The target is a Schlafen AlbA-2 domain-containing protein from a viral metagenome, and the chain shown may be one domain of it.

Target sequence: MTLFCQEPSEGNIEYKRNLEKFTRVKFEKYSTQLKYRIIEGNGKAIYIIGINDNGNVYGISKETISYTINLVNYISSNIDSYINYILKCKYLNKQFLIFSIVANFDIRTLPFICN

The site centers on a target strand, Y85 to Y91, where greasy residues such as I86, L87 and C89 alternate with the lysines K88 and K90. Around it lie K44 and I46 on a neighboring strand, I65 and I69 on a helix, and the loop residues L3 and F4 near the start of the chain.

The binder is a minibinder of 64 residues.

Starting binder sequence: NRLERMASDLSEDEVRALIEQMRAGRGPVAVVEDGVVDLPPEEEARQSAAILAALEAVLRRFQQ

Predicted structure:
Amino acid sequence: MTLFCQEPSEGNIEYKRNLEKFTRVKFEKYSTQLKYRIIEGNGKAIYIIGINDNGNVYGISKETISYTINLVNYISSNIDSYINYILKCKYLNKQFLIFSIVANFDIRTLPFICN
Amino acid sequence: NRLERMASDLSEDEVRALIEQMRAGRGPVAVVEDGVVDLPPEEEARQSAAILAALEAVLRRFQQ
Repeated sequence: MTLFCQEPSEGNIEYKRNLEKFTRVKFEKYSTQLKYRIIEGNGKAIYIIGINDNGNVYGISKETISYTINLVNYISSNIDSYINYILKCKYLNKQFLIFSIVANFDIRTLPFICN
Repeated sequence: NRLERMASDLSEDEVRALIEQMRAGRGPVAVVEDGVVDLPPEEEARQSAAILAALEAVLRRFQQ
């Protein structure tokens, strides 16, 4: 049973299973992915950790929630953005997090923004 | 408060999807504040109800 639809190819929503084994390569990749979602969302994006690309709940452990929040803060700061709010979510025995991320930059001045 | 901010930030489709998921027993059970991620079950129930009520109120406005 799918919690949300498959992650859309366009728009302001990004899914991640987890941020475990977080590396510099993942940091740069995830920062770039989230930045594009923020641009497509006119300065706001939804970042969901603990969900598969197909929308099924993957889950993160209770013990990693604080670590995950810290990493999302780190990712957001890297792209001049910040966490607006966090929803803790549950499905059966699994947990996942919904983050609202808001840009500190003016999206109208970015080279990838066209009329 | 954060519930009002959260509810006002969502599109109609996002509000509808969250309500559907919460009614099916999956979805938000708390707003995470000040790094507090564990709440007693009774507090989670209260926050879940408050989140659902806020989302339902916002959906009603979209439908009017």

Its first strand, from G27, runs along the target strand and pairs with it backbone to backbone. Helices 1 and 2 reach toward K44 and the L3–F4 loop. Everything here, structures and outcomes alike, is computed; nobody has measured binding. Each trial is compared with the parent sequence, meaning the best design so far.

## Trial 1: positions 9 and 27

Q: Do the substitutions D to M at position 9 and G to V at position 27 compromise binding relative to the parent sequence? D9, on helix 1, forms a salt bridge with target K44, hydrogen-bonds to N84 and packs on K44 and Y85. G27, on strand 1, pairs backbone to backbone with K90.

A: No, the pair is predicted to match it, and the parent sequence stays as it is. M9 now packs on target K44, A45 and I46, while V27 touches C89 and F96. The whole pose shifts. Perhaps the new greasy contacts make up for the lost charge pairing, but the two changes cannot be separated.

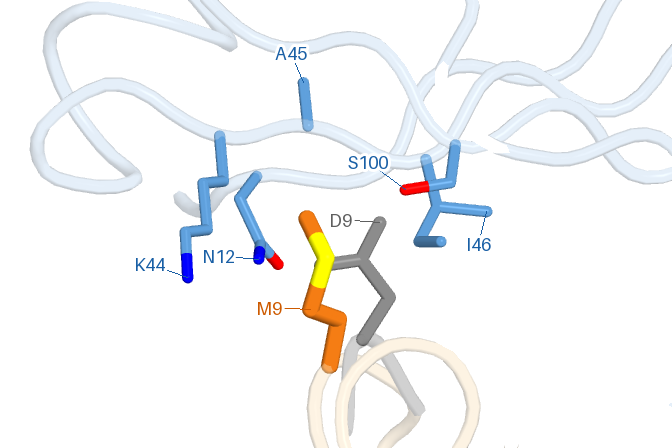
D to M at position 9, with the old side chain in gray, the new one in orange and target residues N12, K44, A45, I46 and S100 in blue. These views use one predicted model apiece and draw its polar contacts as dashes; some don't hold up in repeat predictions, and the text doesn't count them.

## Trial 2: position 6

Q: Explain what M to H at position 6 does to the binding of the binder. M6 sits on helix 1 and packs on target Y85.

A: It is predicted to impair binding badly, so the parent sequence keeps M6. The model no longer settles on a trustworthy pose, so H6 has no contacts to read. A likely reason is that histidine is more polar than methionine and suits the greasy face of Y85 less well.

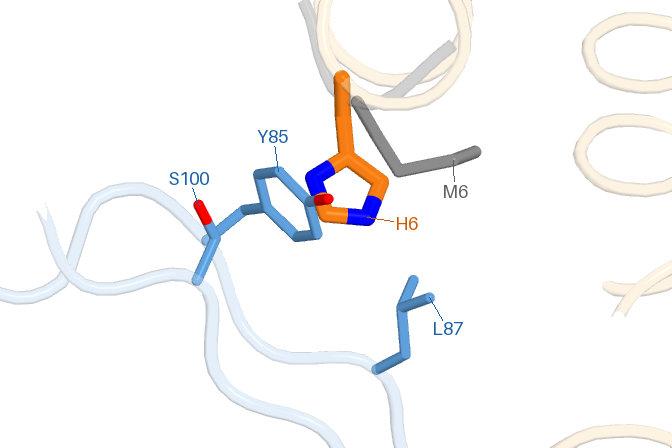
M to H at position 6, with target residues Y85, L87 and S100.

## Trial 3: positions 6, 17 and 30

Q: Suppose someone swapped in M to V at position 6, A to K at position 17 and A to R at position 30. Would that be an upgrade for binding? M6 packs on target Y85, A17 on helix 2 has no steady contact, and A30 on strand 1 pairs backbone to backbone with K88.

A: No, a large downgrade is predicted, and none of the three is kept. Again the predicted pose is too uncertain to read contacts from. One plausible problem is charge: R30 would place a positive side chain near the target's K88. No single substitution can be blamed, though.

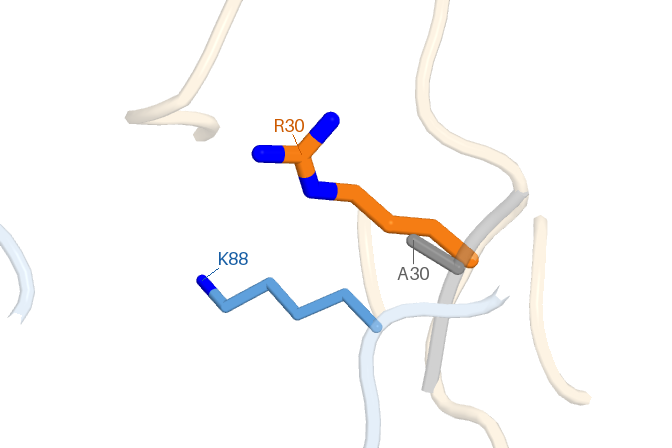
A to R at position 30, with target residue K88.

## Trial 4: positions 26 and 30

Q: I would appreciate it if you could let me know whether R to E at position 26, together with A to H at position 30, tends to improve or spoil binding to the target. R26, in the loop before strand 1, packs on target M1, L3 and Y91. A30 pairs with K88 through its backbone.

A: The pair is predicted to improve it, and both substitutions join the parent sequence. E26 now pairs backbone to backbone with L92, and H30 keeps its pairing with K88 while also packing on that residue. The pose shifts, costing G27 its pairing with K90 but bringing E14 onto F4 and A17 onto L3. Histidine's larger side chain probably explains the added contact with K88; how much each change contributes is unknown.

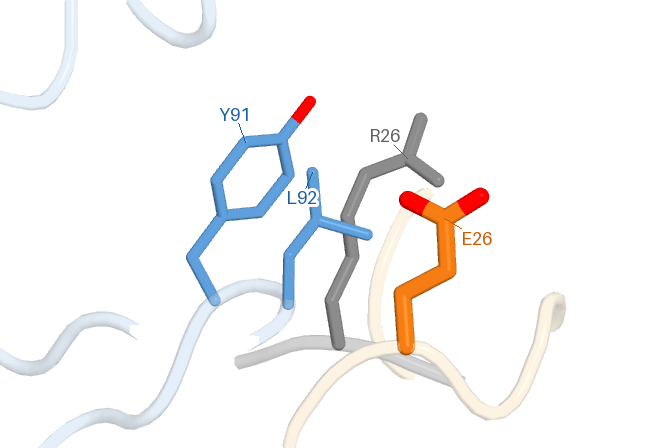
R to E at position 26, with target residues Y91 and L92.

## Trial 5: position 32

Q: Does V to I at position 32 compromise binding relative to the parent sequence? V32, in the loop after strand 1, packs on target I86 and K88 and pairs with I86 through its backbone.

A: No, it is a predicted improvement, and I32 is carried forward. The old contacts remain, and I32 also reaches I69 on the target's helix. Isoleucine is slightly larger than valine and just as greasy, which likely lets it cover more of this patch.

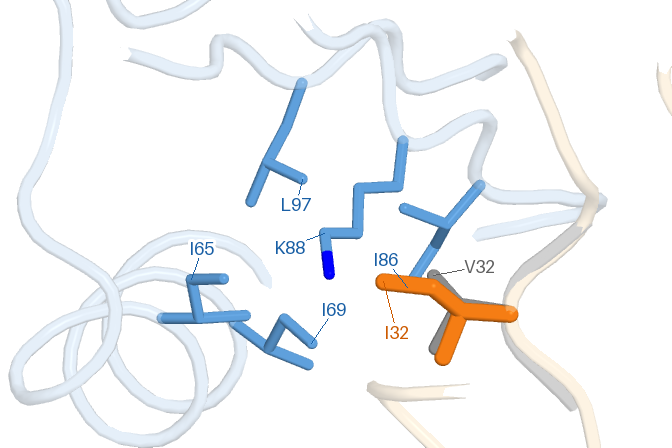
V to I at position 32, with target residues I65, I69, I86, K88 and L97.

## Trial 6: position 9

Q: Explain what D to W at position 9 does to the binding of the binder. In this parent sequence, D9 forms a salt bridge with target K44, hydrogen-bonds to Y85 and packs on K44 and I46.

A: It is predicted to impair binding, so D9 stays. W9 packs on K44, Y85, S100 and V102, but the salt bridge is gone, and E14 loses its contacts with Y15. Tryptophan's bulk may disturb the neighborhood. Losing the charge alone is a weaker explanation, since M9, which also lacks it, came out level in company with V27.

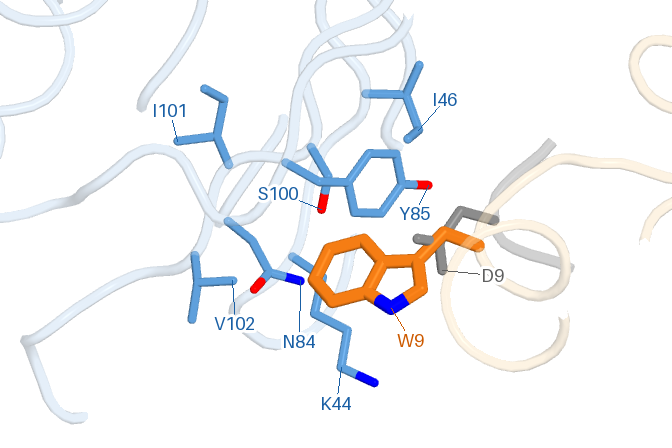
D to W at position 9, with target residues K44, I46, N84, Y85, S100, I101 and V102.

## Trial 7: positions 17 and 26

Q: Suppose someone swapped in A to F at position 17 and E to P at position 26. Would that be an upgrade for binding? A17 packs on target L3 and F4, while E26 makes only slight contact with K90, Y91 and L92.

A: No, a large downgrade is predicted, and the parent sequence is unchanged. F17 still touches L3 and F4, but P26 has no steady contact, and E14, V29 and V37 each lose one. Proline lacks the backbone hydrogen that strand pairing often uses, which may hurt here, although F17 could equally be at fault.

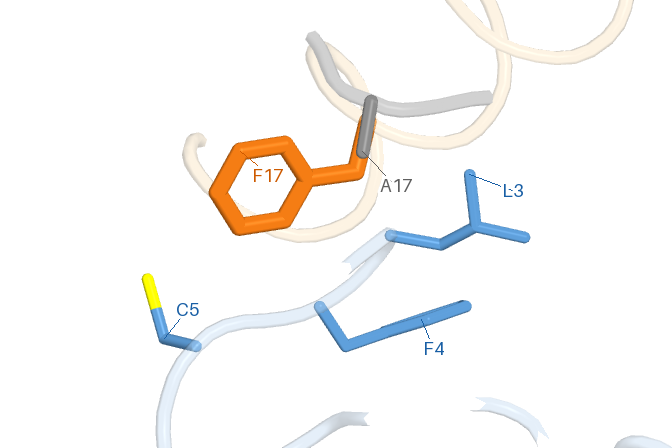
A to F at position 17, with target residues L3, F4 and C5.

## Trial 8: positions 28 and 29

Q: I would appreciate it if you could let me know whether P to R at position 28 with V to I at position 29 tends to improve or spoil binding to the target. Both sit on strand 1. P28 packs on target K90 and pairs with it through the backbone; V29 packs on L87 and C89.

A: The pair is predicted to improve it, and both substitutions are kept. R28 retains the backbone pairing, I29 retains its two greasy contacts, and nearby E26 gains a backbone pairing with L92. Arginine generally fits a strand better than proline, which may steady this edge, but the two effects are not isolated.

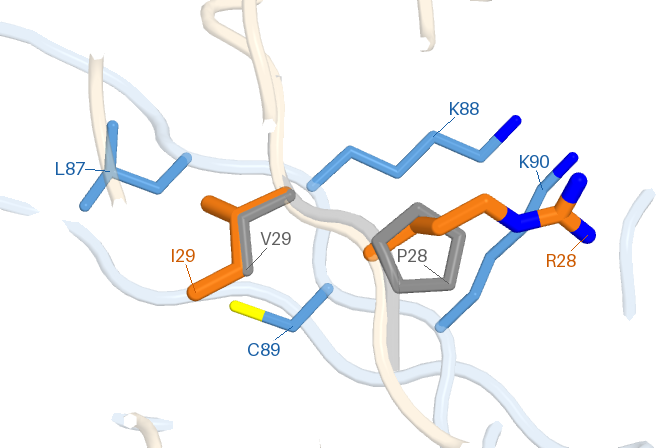
P to R at position 28 and V to I at position 29, with target residues L87, K88, C89 and K90.

## Trial 9: positions 14, 21 and 31

Q: Do E to I at position 14, Q to A at position 21 and V to M at position 31 compromise binding relative to the parent sequence? E14, on helix 2, packs on target F4 and Y15 and hydrogen-bonds to Y15. Q21, also on helix 2, packs on L3 and Y91 and hydrogen-bonds to Y91. V31, on strand 1, packs on L87.

A: No, the trio is a predicted improvement, and all three are carried forward. I14 packs on F4 and I13, A21 keeps only Y91, and M31 stays on L87. A greasy side chain in place of a charged one probably suits F4 and I13, though the gain belongs to the trio as a whole.

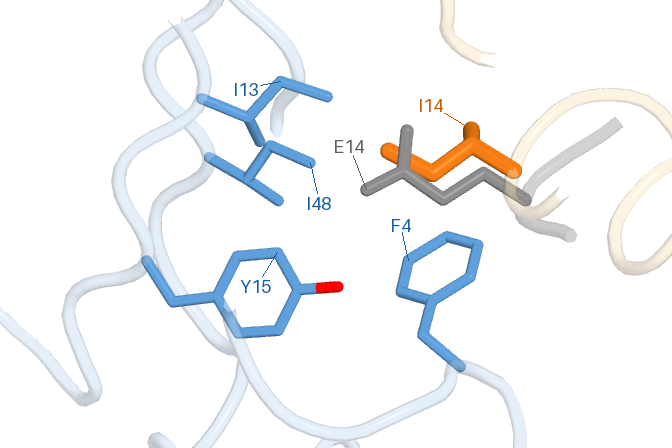
E to I at position 14, with target residues F4, I13, Y15 and I48.

## Trial 10: positions 27 and 29

Q: Explain what G to D at position 27 and I to M at position 29 do to the binding of the binder. G27 grazes target K90, and I29 packs on L87 and C89.

A: Together they are predicted to impair binding severely, and neither is kept. The predicted pose cannot be trusted, so the new contacts are unknown. Aspartate tends to fit poorly in strands, which may matter at position 27, but M29 cannot be cleared.

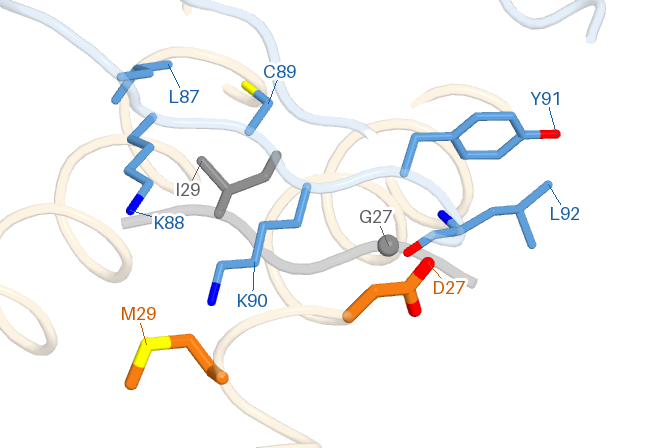
G to D at position 27 and I to M at position 29, with target residues L87, K88, C89, K90, Y91 and L92.

## Trial 11: positions 17 and 26

Q: Suppose someone swapped in A to L at position 17 and E to D at position 26. Would that be an upgrade for binding? A17 packs on target L3 and F4. E26 packs on Y91 and L92 and pairs with L92 through its backbone.

A: No, a large downgrade is predicted, and the parent sequence stands. L17 keeps F4 but loses L3, and D26 loses its pairing with L92, left with slight contact at K90. Leucine's extra bulk may push helix 2 out of place; the neighboring L18 does trade F4 for I98. The share due to D26 is unclear.

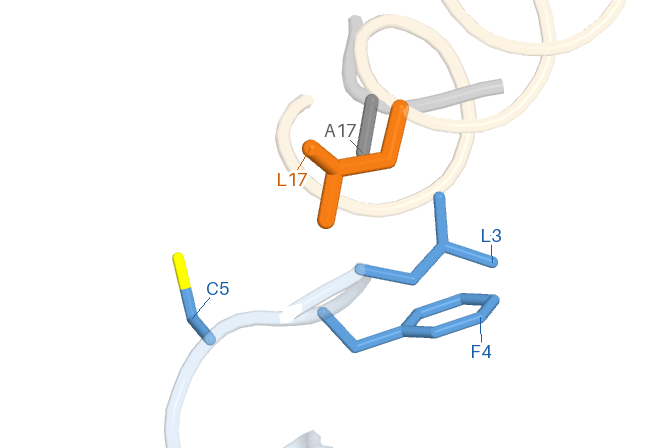
A to L at position 17, with target residues L3, F4 and C5.

## Trial 12: positions 6, 9 and 17

Q: I would appreciate it if you could let me know whether M to Y at position 6, D to Y at position 9 and A to V at position 17 tend to improve or spoil binding to the target. M6 packs on target Y85 and L87, and its backbone hydrogen-bonds to Y85. D9 has its salt bridge with K44 and a hydrogen bond to Y85. A17 packs on L3 and F4.

A: They are predicted to spoil it, and none is kept. Y6 loses L87, Y9 packs on K44 and Y85 without the salt bridge, and V17 touches the same residues as before. Crowding from the larger side chains is a reasonable suspicion, but no one change can be singled out.

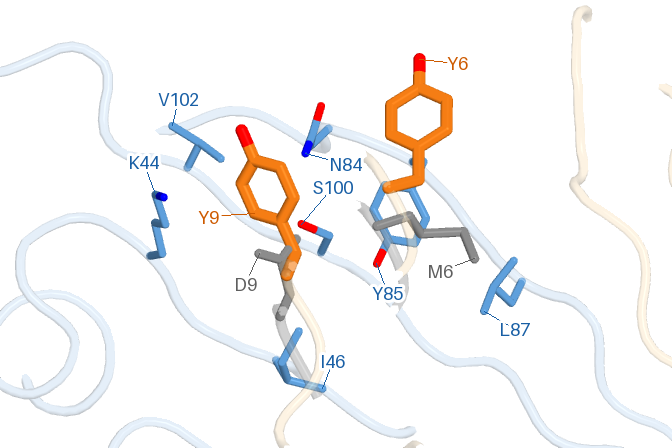
M to Y at position 6 and D to Y at position 9, with target residues K44, I46, N84, Y85, L87, S100 and V102.

## Trial 13: positions 14 and 32

Q: Do I to V at position 14 and I to F at position 32 compromise binding relative to the parent sequence? I14 packs on target F4 and I13. I32 packs on I69, I86 and K88 and pairs with I86 through its backbone.

A: Yes, the pair is predicted to compromise it, so both isoleucines stay. V14 loses I13. F32 gains I65 but gives up K88, and nearby V37 loses both I65 and K88. Phenylalanine may simply be too bulky beside V37, though the smaller V14 could share the blame.

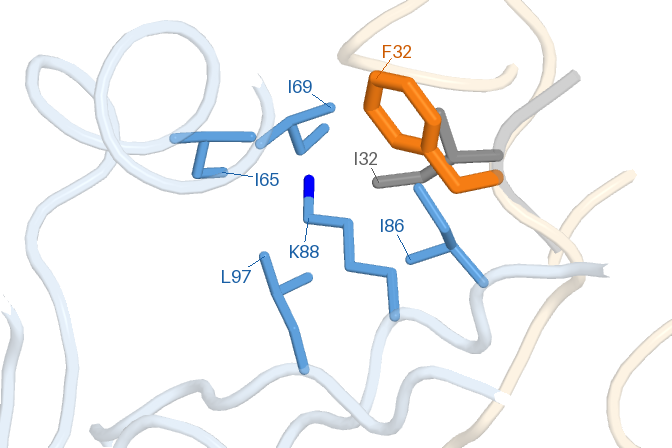
I to F at position 32, with target residues I65, I69, I86, K88 and L97.

## Trial 14: position 26

Q: Explain what E to R at position 26 does to the binding of the binder. E26 packs on target Y91 and L92 and pairs with L92 through its backbone.

A: It is predicted to leave binding unchanged, and the parent sequence keeps E26. R26 makes the same contacts, backbone pairing included. The side chain's charge therefore seems to matter little here.

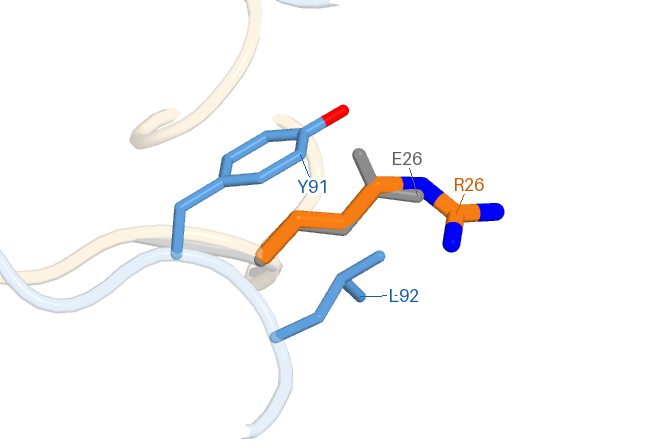
E to R at position 26, with target residues Y91 and L92.

## Trial 15: positions 29, 30 and 31

Q: Suppose someone swapped in I to V at position 29, H to S at position 30 and M to L at position 31. Would that be an upgrade for binding? I29 packs on target L87 and C89, H30 packs on K88 and pairs with it through the backbone, and M31 packs on L87.

A: No, more of a wash is predicted, and the parent sequence is unchanged. V29 and L31 keep their contacts, while S30 keeps the backbone pairing but no longer packs on K88. Valine and leucine are greasy like the residues they replace, which probably explains why so little changes.

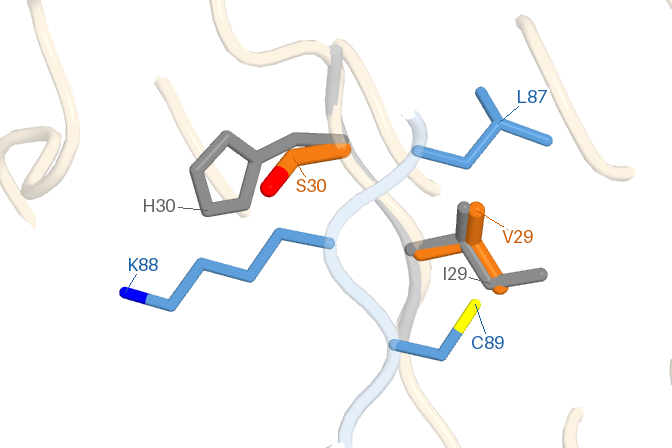
I to V at position 29 and H to S at position 30, with target residues L87, K88 and C89.

## Trial 16: position 44

Q: I would appreciate it if you could let me know whether the E to D substitution at position 44 tends to improve or spoil binding to the target. E44, on helix 3, forms a salt bridge with target K90.

A: It seems to do neither, by prediction, and E44 stays. D44 has no steady contact, probably because aspartate is shorter and falls short of K90. That salt bridge appears to add little.

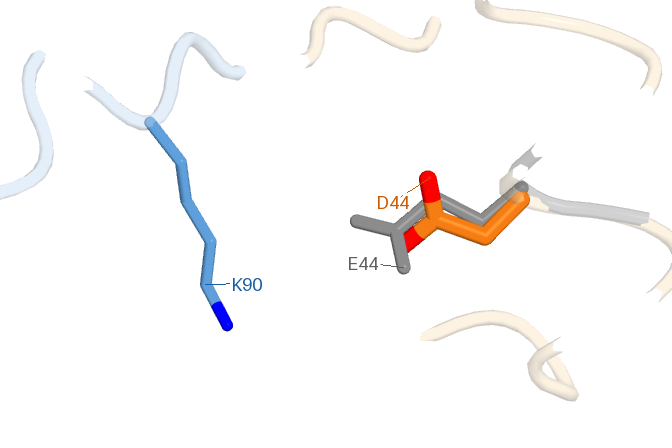
E to D at position 44, with target residue K90.

## What the target wants

The overall best is the parent sequence as it stood after trial 9, predicted to bind far better than the starting design.

Final binder sequence: NRLERMASDLSEDIVRALIEAMRAGEGRIHMIEDGVVDLPPEEEARQSAAILAALEAVLRRFQQ

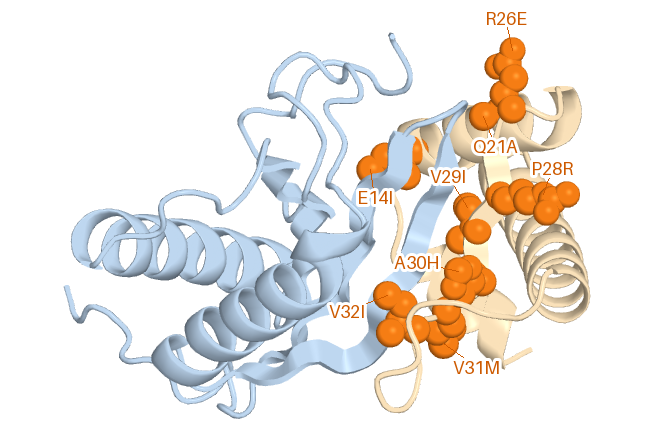
The whole final complex, with the target in pale blue, the binder in pale orange and the side chains that differ from the start as orange spheres.

Q: What do the predictions favor in a binder for this target?

A: First, a strand that pairs with the target's Y85–L92 edge through its backbone, here from position 26 to 32. Position 26 tolerates E or R; P and D appeared only in poor combinations. Positions 29 and 31 face L87 and want greasy side chains, though M at 29 failed alongside D27. Position 30 accepts H, and S in company, while R fell in a failed trio.

Position 32 wants a mid-sized greasy residue: I beats V, and F did worse in a pair. Position 14 favors I against F4 and I13, with the same caution about pairing.

On helix 1, M6 is best left alone, since H alone is strongly unfavorable. D9 suits K44, and W is worse, yet M came out level beside V27. At position 17, keep alanine: K, F, L and V all appeared in losing sets, though never alone. The salt bridge from position 44 looks dispensable.